The target is a thioesterase superfamily protein from Flavobacteriaceae.

Target sequence: MGTFKLELKLRIDWGDLDMYRHVNNLSFMRFMQSGRVNLWEATGLHKMYAEKNKGAMLVATHCDFKKALYYPGSAIVKTRIAEVGNKSFKIEHHIFDDQNQLCALGNDVSVFYDFSENKTLPIPEDLREILSRY

Starting nanobody, numbered sequentially rather than by an antibody scheme: QWQLVESGGGLVQAGGSLRLSCTASGFTVSKYVIGWYRQTAGNEREWVAFIIGDDFKIYADSVKGRFTISRDNAKNTVYLQMNSLKPEDTAVYYCAAGRPGGSFDSWGQGTPVTVSS

Folding the sequences together gives this model.
């Protein structure tokens, strides 16, 4: 998987910093969450949840911190689909600073879920095709 | 109030087995994402295994084929059967449960596992 089709530029604020003026680990998780929401909107998963009560459920997440982020500045979050299984898919996030240096690598596992029946579902073929483009 | 209580950790020799248990109160384990993270000294917590719905299971690559997650709904309990343990599996193991689409809402206090060579 070579390219990222989705990108967000997020402002770093004072609330994102620890006492040493580094962006804290919780803020990196928030940045990844923004990347996920952007992907949900781009693929229509957000709309499926709103209309059909079916969508992505985050199962597991991990962040590997490479380099500190600082204020003032931005976190540039790039998000892609790394793998699509039968009921699950893996999401990859790369987080960069304003100088395009890699600061964190994030990985998520999500499943396609029916929130009305509280069960996992196979990914529908039309959704699978959409996910394959990201 | 949601509570998770882990048990089953301890000292074991490499190649051995342990079964961890996570008993929930205040919610029904079958309705949520529930499973295990682990934390080695000086590192962030990493996910290990999770179970959702009617036995959908996901494992980290490092434990696939050696660990098995399972659920007993009558006991409101999730298990992690850890076989062929390696010194690299030494960590504090945390049970975690989360609501759909969110971060994990509840964590246990952790159960230490030490695998000696």
């Amino acid at each position: 998987m070579g390219t990222f089709k989705l990108e967000l530029k997020l402002r770093i604020d004072w609330g994102d910093l620890d006492m040493y003026r580094h962006v804290n680990n919780l803020s990196f998780m928030r940045f990844m969450q923004s990347g996920r929401v952007n992907l949900w909107e781009a693929t229509g998963l957000h709309k499926m949840y709103a209309e059909k009560n079916k969508g992505a459920m985050l199962v597991a997440t991990h962040c590997d911190f490479k380099k500190a982020l600082y204020y003032p500045g931005s976190a540039i979050v790039k998000t892609r689909i790394a793998e699509v299984g039968n009921k699950s898919f893996k999401i990859e996030h790369h987080i960069f600073d304003d100088q395009n240096q890699l600061c964190a690598l994030g990985n998520d596992v999500s499943v396609f879920y029916d929130f009305s029946e509280n069960k996992t579902l196979p990914i529908p073929e039309d959704l699978r095709e959409i996910l394959s483009r990201y | 109030q949601w509570q998770l209580v882990e048990s089953g950790g301890g000292l074991v020799q490499a190649g051995g087995s342990l079964r961890l248990s996570c008993t929930a109160s205040g919610f029904t384990v079958s309705k949520y994402v529930i499973g295990w993270y682990r934390q080695t000294a000086g590192n962030e917590r990493e996910w290990v295994a999770f179970i959702i719905g009617d036995d959908f299971k996901i494992y980290a690559d490092s434990v696939k084929g050696r660990f098995t997650i399972s659920r007993d709904n009558a006991k409101n309990t999730v298990y992690l059967q850890m076989n062929s343990l390696k010194p690299e599996d030494t960590a504090v193991y945390y049970c975690a449960a989360g609501r759909p689409g969110g971060s994990f809402d509840s964590w246990g206090q952790g159960t230490p596992v030490t695998v000696s060579s």

Every structure and outcome here is a prediction, and none comes from measurement.

Trial 1 makes the swap V33I in the binder's CDR1, and predicted affinity is about the same. Val33 rests on the target's Met57 and Val59, hydrophobic residues on a strand. Ile33 keeps only Met57, while binder Pro100 picks up target Tyr113. The extra carbon seems to shuffle contacts without a net gain. The starting design remains the reference, meaning the best design so far, on which each trial is built and against which it is judged.

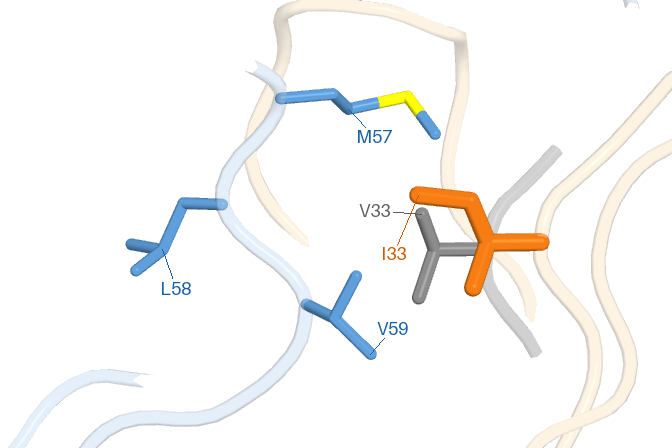
V33I beside target Met57, Leu58 and Val59, with the old side chain in gray, the new one in orange and the target's residues in blue. Throughout, dashed lines are the polar contacts of just the one model drawn; the text counts only contacts that most of the models share.

Trial 2, F56L in CDR2, is predicted to impair binding. Phe56 lies across target Lys87, Ser88, Val111 and Thr120. The leucine variant cannot be placed reliably on the target, so there are no new contacts to compare. A reasonable guess is that a broad, flat ring covers this partly polar surface better than a smaller branched side chain. Phe56 stays.

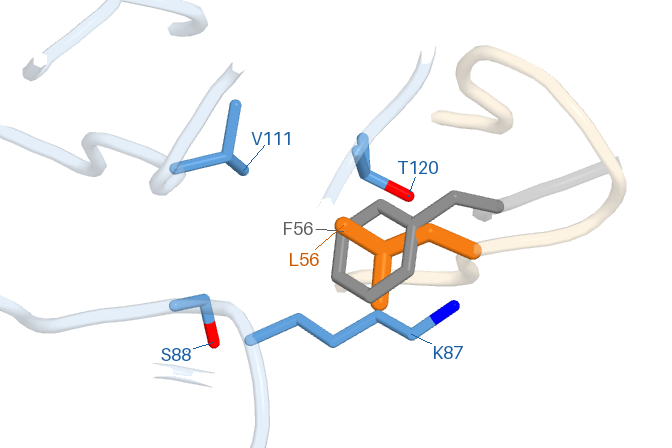
F56L with target Lys87, Ser88, Val111 and Thr120.

In trial 3, the CDR3 swap P100T is predicted to improve binding. Pro100 leans on Phe115 in a target loop, whereas Thr100 sits against target Met57. Next door, binder Gly101 gains a main-chain hydrogen bond with the backbone of target Leu58. Removing proline's constraint may let this version of CDR3 settle alongside the strand. Thr100 goes into the reference.

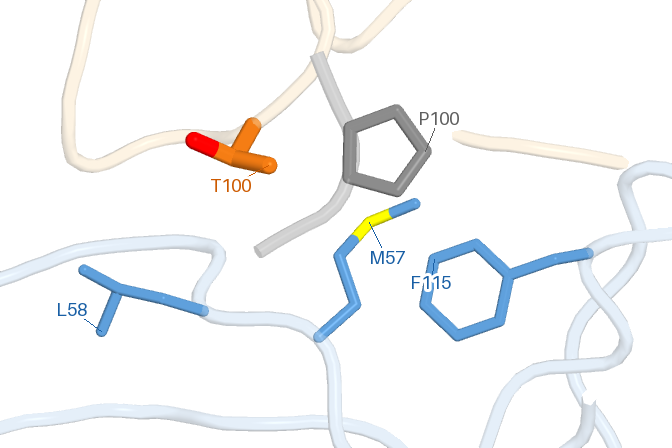
P100T near target Met57, Leu58 and Phe115.

Trial 4 combines D54S and F56R in CDR2 with G101R in CDR3, and predicted affinity is far lower. In the reference, Asp54 only grazes target Asn118 and Lys119, Phe56 covers target Lys87, Val111 and Thr120, and Gly101 makes the backbone bond to target Leu58. The variant has no dependable pose. Arginine at 56 would put a positive charge near a target lysine, and arginine at 101 would remove glycine's flexibility, but the loss cannot be assigned to any one swap. None is kept.

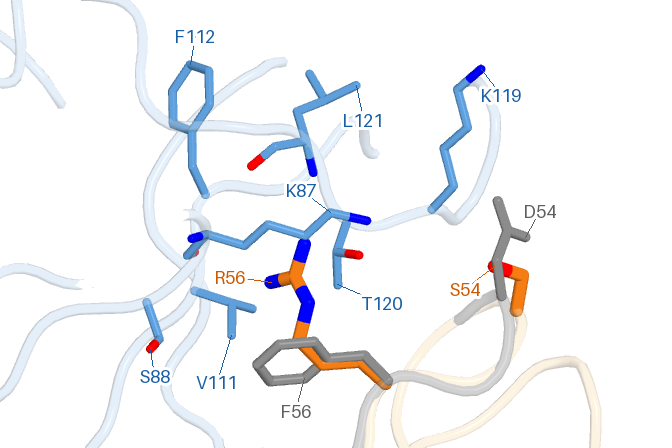
F56R and D54S, with the variant laid onto the earlier design's pose, near target Lys87, Ser88, Val111, Lys119 and Thr120.

Trial 5 tries G98R in CDR3, which leaves predicted binding essentially unchanged. Gly98 has no lasting contact with the target. Arg98 reaches the strand, lying against target Leu58 and hydrogen bonding to the backbone of Leu58 and Val59. Binder Val33 also gains contact with target Met57 and Val59, and binder Thr100 with target Phe115, but the Gly101 backbone bond disappears. This looks like trading one grip on the strand for another, and the reference keeps glycine.

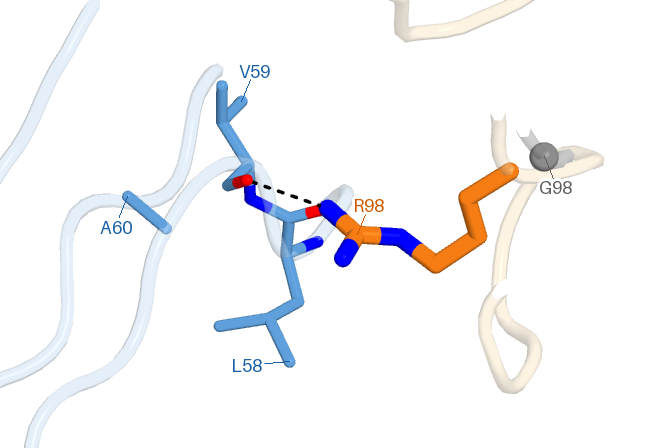
G98R alongside target Leu58, Val59 and Ala60.

The CDR2 swap G53P, in trial 6, is expected to help. Position 53 hardly meets the target either way: glycine brushes target Tyr113 and Asn118, and proline only Tyr113. The gains come from its neighbours in the binder. Ile52 now rests on target Thr120, and Asp54 hydrogen bonds to both the backbone and the side chain of that threonine. Proline restricts a backbone that glycine leaves loose, so it probably holds CDR2 in a shape that presents these residues well. Pro53 is carried forward.

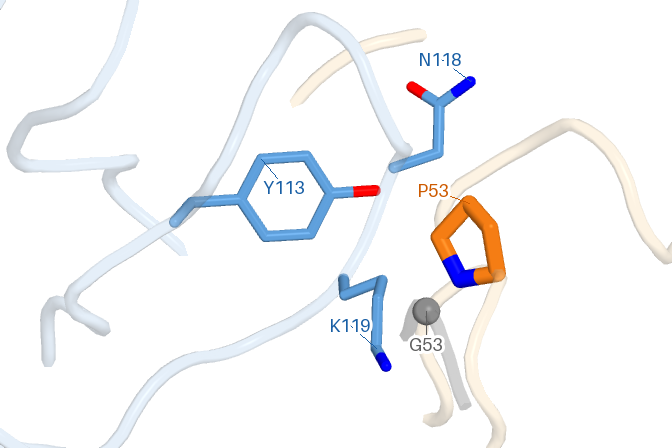
G53P near target Tyr113, Asn118 and Lys119.

Trial 7 repeats G98R, now with Pro53 present, and predicted affinity hardly moves. Where glycine made no regular contact, Arg98 touches target Leu58 and hydrogen bonds to the backbone of Val59. In the binder framework, Tyr37 gains a hydrogen bond to the backbone of target Thr61, and the Arg45 backbone gains one to target His62. Once more the Gly101 bond to target Leu58 is lost, which may cancel the gains. The swap is not adopted.

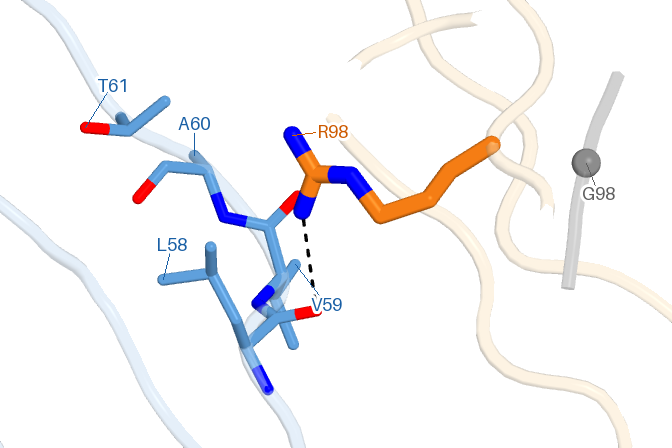
G98R with target Leu58, Val59, Ala60 and Thr61.

Trial 8 puts an aromatic ring in CDR1 with V33F, and this is expected to hurt. In the current reference, Val33 only skims target Met57. Phe33 makes fuller contact with it, but binder Ile52 loses its own hold on that methionine. The ring may simply compete with a neighbour for the same surface. Since isoleucine was neutral here, the position seems to accept a little extra bulk without profiting from it. Val33 remains.

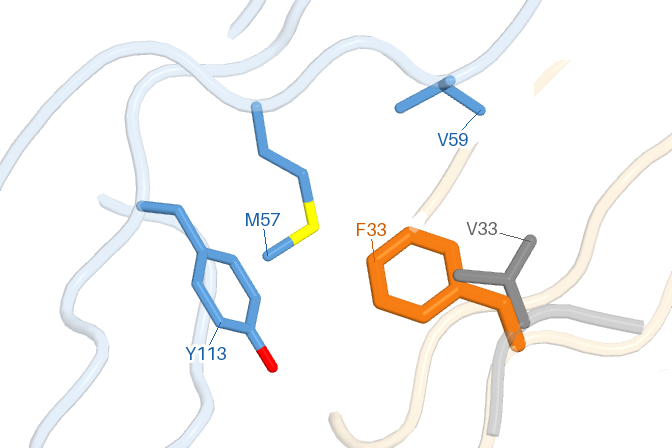
V33F among target Met57, Val59 and Tyr113.

With F50W in CDR2, trial 9 gives a much lower predicted affinity. Phe50 sits on target Val59 and Ala60, and the tryptophan variant yields no trustworthy binding arrangement. Alanine's tiny side chain lets a partner come close to the strand, so there may be too little room for the larger indole, though no pose is available to confirm a clash. The reference keeps Phe50.

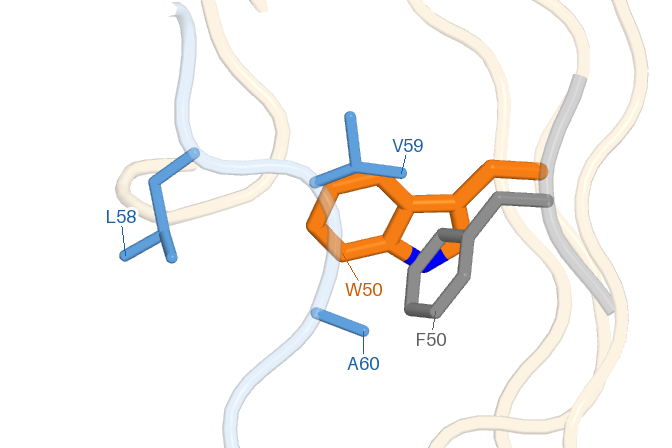
F50W beside target Leu58, Val59 and Ala60.

Trial 10 makes the CDR2 swap I52L, and predicted affinity is higher. Both side chains contact target Met57 and Val59. Ile52 also touches target Tyr113 and Thr120, which Leu52 exchanges for Val111. The two residues are the same size and differ in where they branch, so shape is the likely explanation: leucine branches farther from the backbone and seems to fit the hydrophobic cluster of methionine and valines more closely. Leu52 joins the reference.

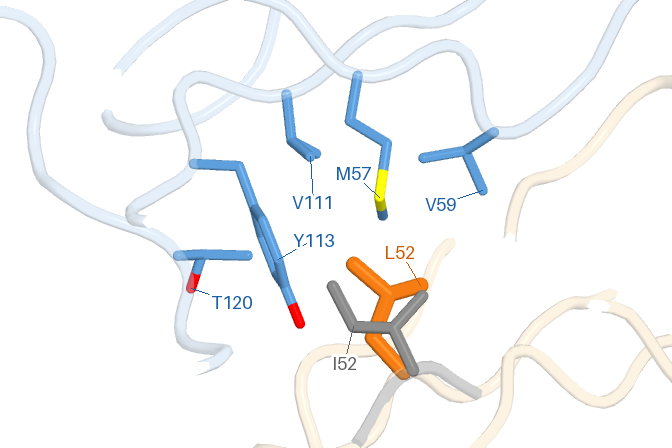
I52L among target Met57, Val59, Val111, Tyr113 and Thr120.

Trial 11 rewrites part of CDR3 with G98R, R99Y and T100P, and the combination is predicted to improve binding. Arg98 hydrogen bonds to the backbone of target Leu58 and Val59, which Gly98 did not engage. Arg99 lightly touched target Met57, while Tyr99 has no persistent contact. Position 100 moves from target Met57 as threonine to Tyr113 as proline, and the Gly101 backbone bond is lost.

Notice that G98R alone was neutral twice, and that T100P undoes an earlier gain. Threonine may suit a loop that holds the strand through Gly101, and proline one that holds it through Arg98. Tyr99 could also affect the loop's shape, so the credit belongs to the set. All three swaps are carried forward.

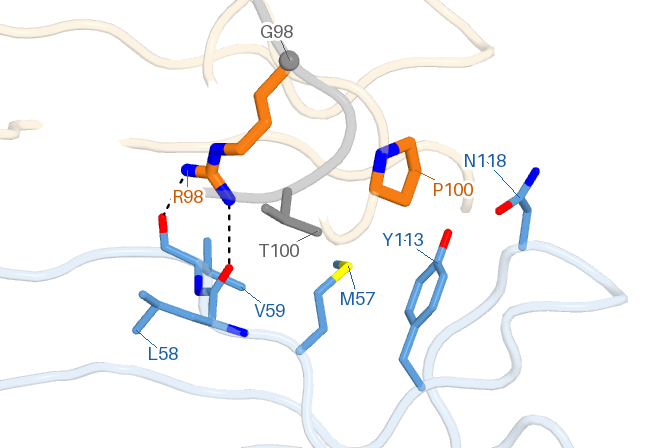
T100P and G98R, with the old binder laid onto the new pose, near target Met57, Leu58, Val59 and Tyr113.

In trial 12, L52I and I58F in CDR2 come with G101N in CDR3, and together they are expected to hurt badly. Ile52 keeps target Met57 and Val59 but trades Val111 for Thr120. Phe58 retains the contacts of Ile58 with target Val59 and Val109, and spreads onto Ser88 and Val111. Asn101 loses glycine's faint touch on target Met57 and Phe115.

Among other shifts, binder Phe56 loses target Val111, and framework Glu44 loses its hydrogen bond to Asn25 in a target helix while gaining contact with target Phe65. The new ring may crowd Phe56, and L52I reverses a favorable swap, but the effects cannot be separated. The reference stands.

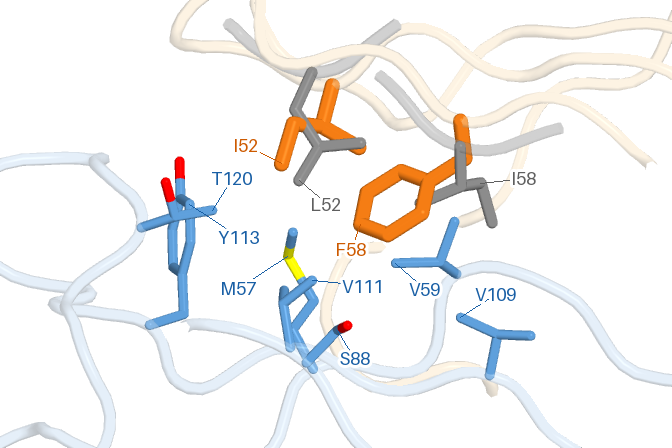
L52I and I58F with target Met57, Val59, Ser88, Val109, Val111 and Thr120.

Trial 13 applies F56L to the current reference, and it is predicted to impair binding severely. This time the variant has contacts to inspect. Phe56 spans target Lys87, Ser88, Val111 and Thr120, while Leu56 reaches only Thr120. Gains elsewhere, including binder Val33 against target Met57 and a hydrogen bond from binder Tyr37 to the backbone of target Thr61, do not make up the difference. Together with trial 2, this suggests that the breadth of the ring matters, and Phe56 is retained.

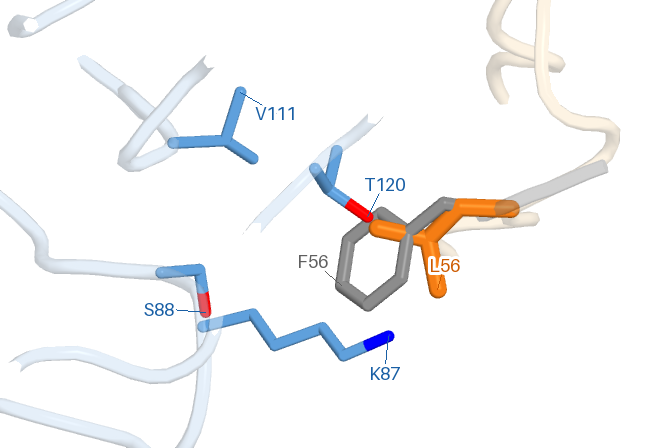
F56L next to target Lys87, Ser88, Val111 and Thr120.

For trial 14 the swap is F50M, and predicted affinity is lower. Met50 touches target Val59 and Ala60 just as Phe50 does, so the contacts do not explain the drop. Perhaps a flexible chain fills the space less well than a rigid ring. With tryptophan also disfavored, the position appears to select for shape as well as hydrophobicity. Phenylalanine stays.

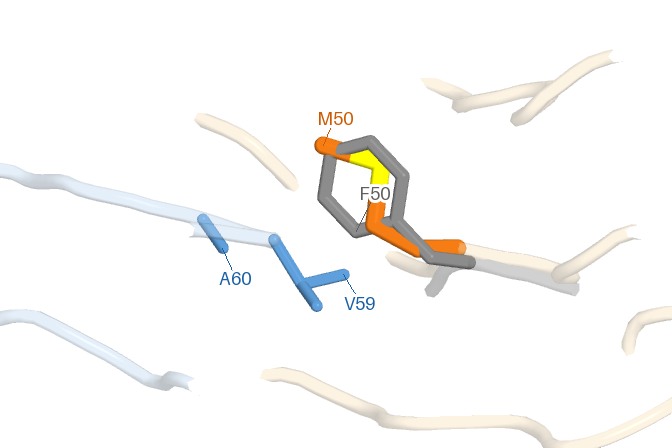
F50M against target Val59 and Ala60.

Trial 15, G102A in CDR3, makes no appreciable difference to predicted binding. Neither glycine nor alanine stays in contact with the target, so the added methyl group presumably has nothing to gain and little to disturb. The reference is left as it is.

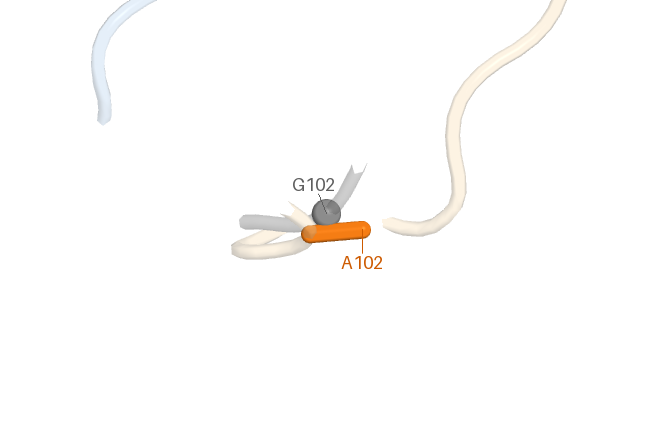
G102A, with no target residue close enough to be drawn.

Trial 16 brings together F50V and D54Q in CDR2 and R98F in CDR3, and binding is predicted to be greatly impaired. In the reference, Phe50 covers target Val59 and Ala60, Asp54 lies against target Lys119 and Thr120 and hydrogen bonds to the latter, and Arg98 bonds to the backbone of target Leu58 and Val59. No reliable pose emerges for the variant. Valine is much smaller than phenylalanine, glutamine is longer than aspartate and uncharged, and a phenyl ring cannot donate arginine's hydrogen bonds. Any of these could contribute, and none is kept.

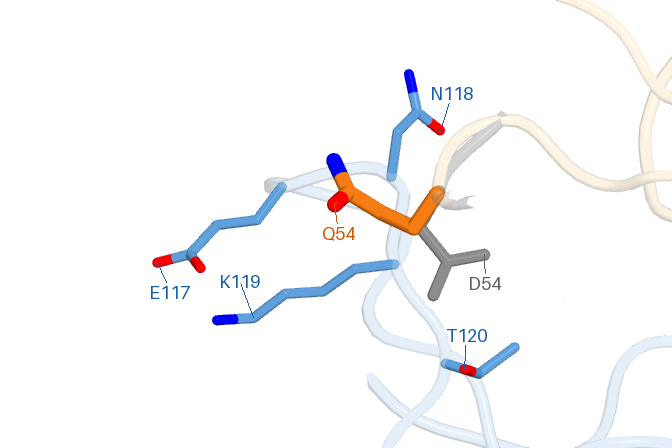
D54Q, with the variant laid onto the earlier design's pose, near target Glu117, Asn118, Lys119 and Thr120.

The best design overall is the one from trial 11, with a predicted affinity far higher than the start and a confidently modelled interface. It carries I52L, G53P, G98R and R99Y, with position 100 back at its original proline.

Final nanobody: QWQLVESGGGLVQAGGSLRLSCTASGFTVSKYVIGWYRQTAGNEREWVAFILPDDFKIYADSVKGRFTISRDNAKNTVYLQMNSLKPEDTAVYYCAARYPGGSFDSWGQGTPVTVSS

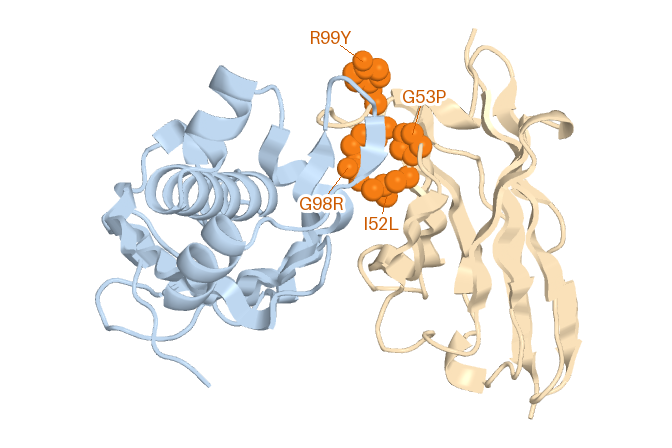
The whole final complex, with the target in pale blue, the binder in pale orange and the side chains that differ from the start as orange spheres.

Against this target, the predictions favor a closely fitted hydrophobic face over the strand residues Met57, Val59, Ala60, Val109 and Val111. The binder supplies it with Trp47, Phe50, Leu52, Phe56 and Ile58. Of the residues tried, phenylalanine is preferred at 50 and 56, and leucine at 52.

Around that face, they favor hydrogen bonds to the target's backbone: binder Asp54 to Thr120, apparently helped by Pro53, and binder Arg98 to Leu58 and Val59. The arginine comes with a gain only alongside Tyr99 and Pro100, the latter resting on target Tyr113. In the framework, Glu44 hydrogen bonds to target Asn25, and Asp61 forms a salt bridge with target Lys90, which also has the like-charged binder Lys64 nearby. No trial changes those framework positions.

The predictions argue against shrinking Phe56, replacing Phe50 with something larger or more flexible, and putting a ring at 33. They also disfavor the combinations that replace Asp54, Ile58, Arg98 or Gly101, although those swaps are never isolated. Extra contacts alone do not reliably raise predicted affinity here, especially when a neighbouring residue loses its own.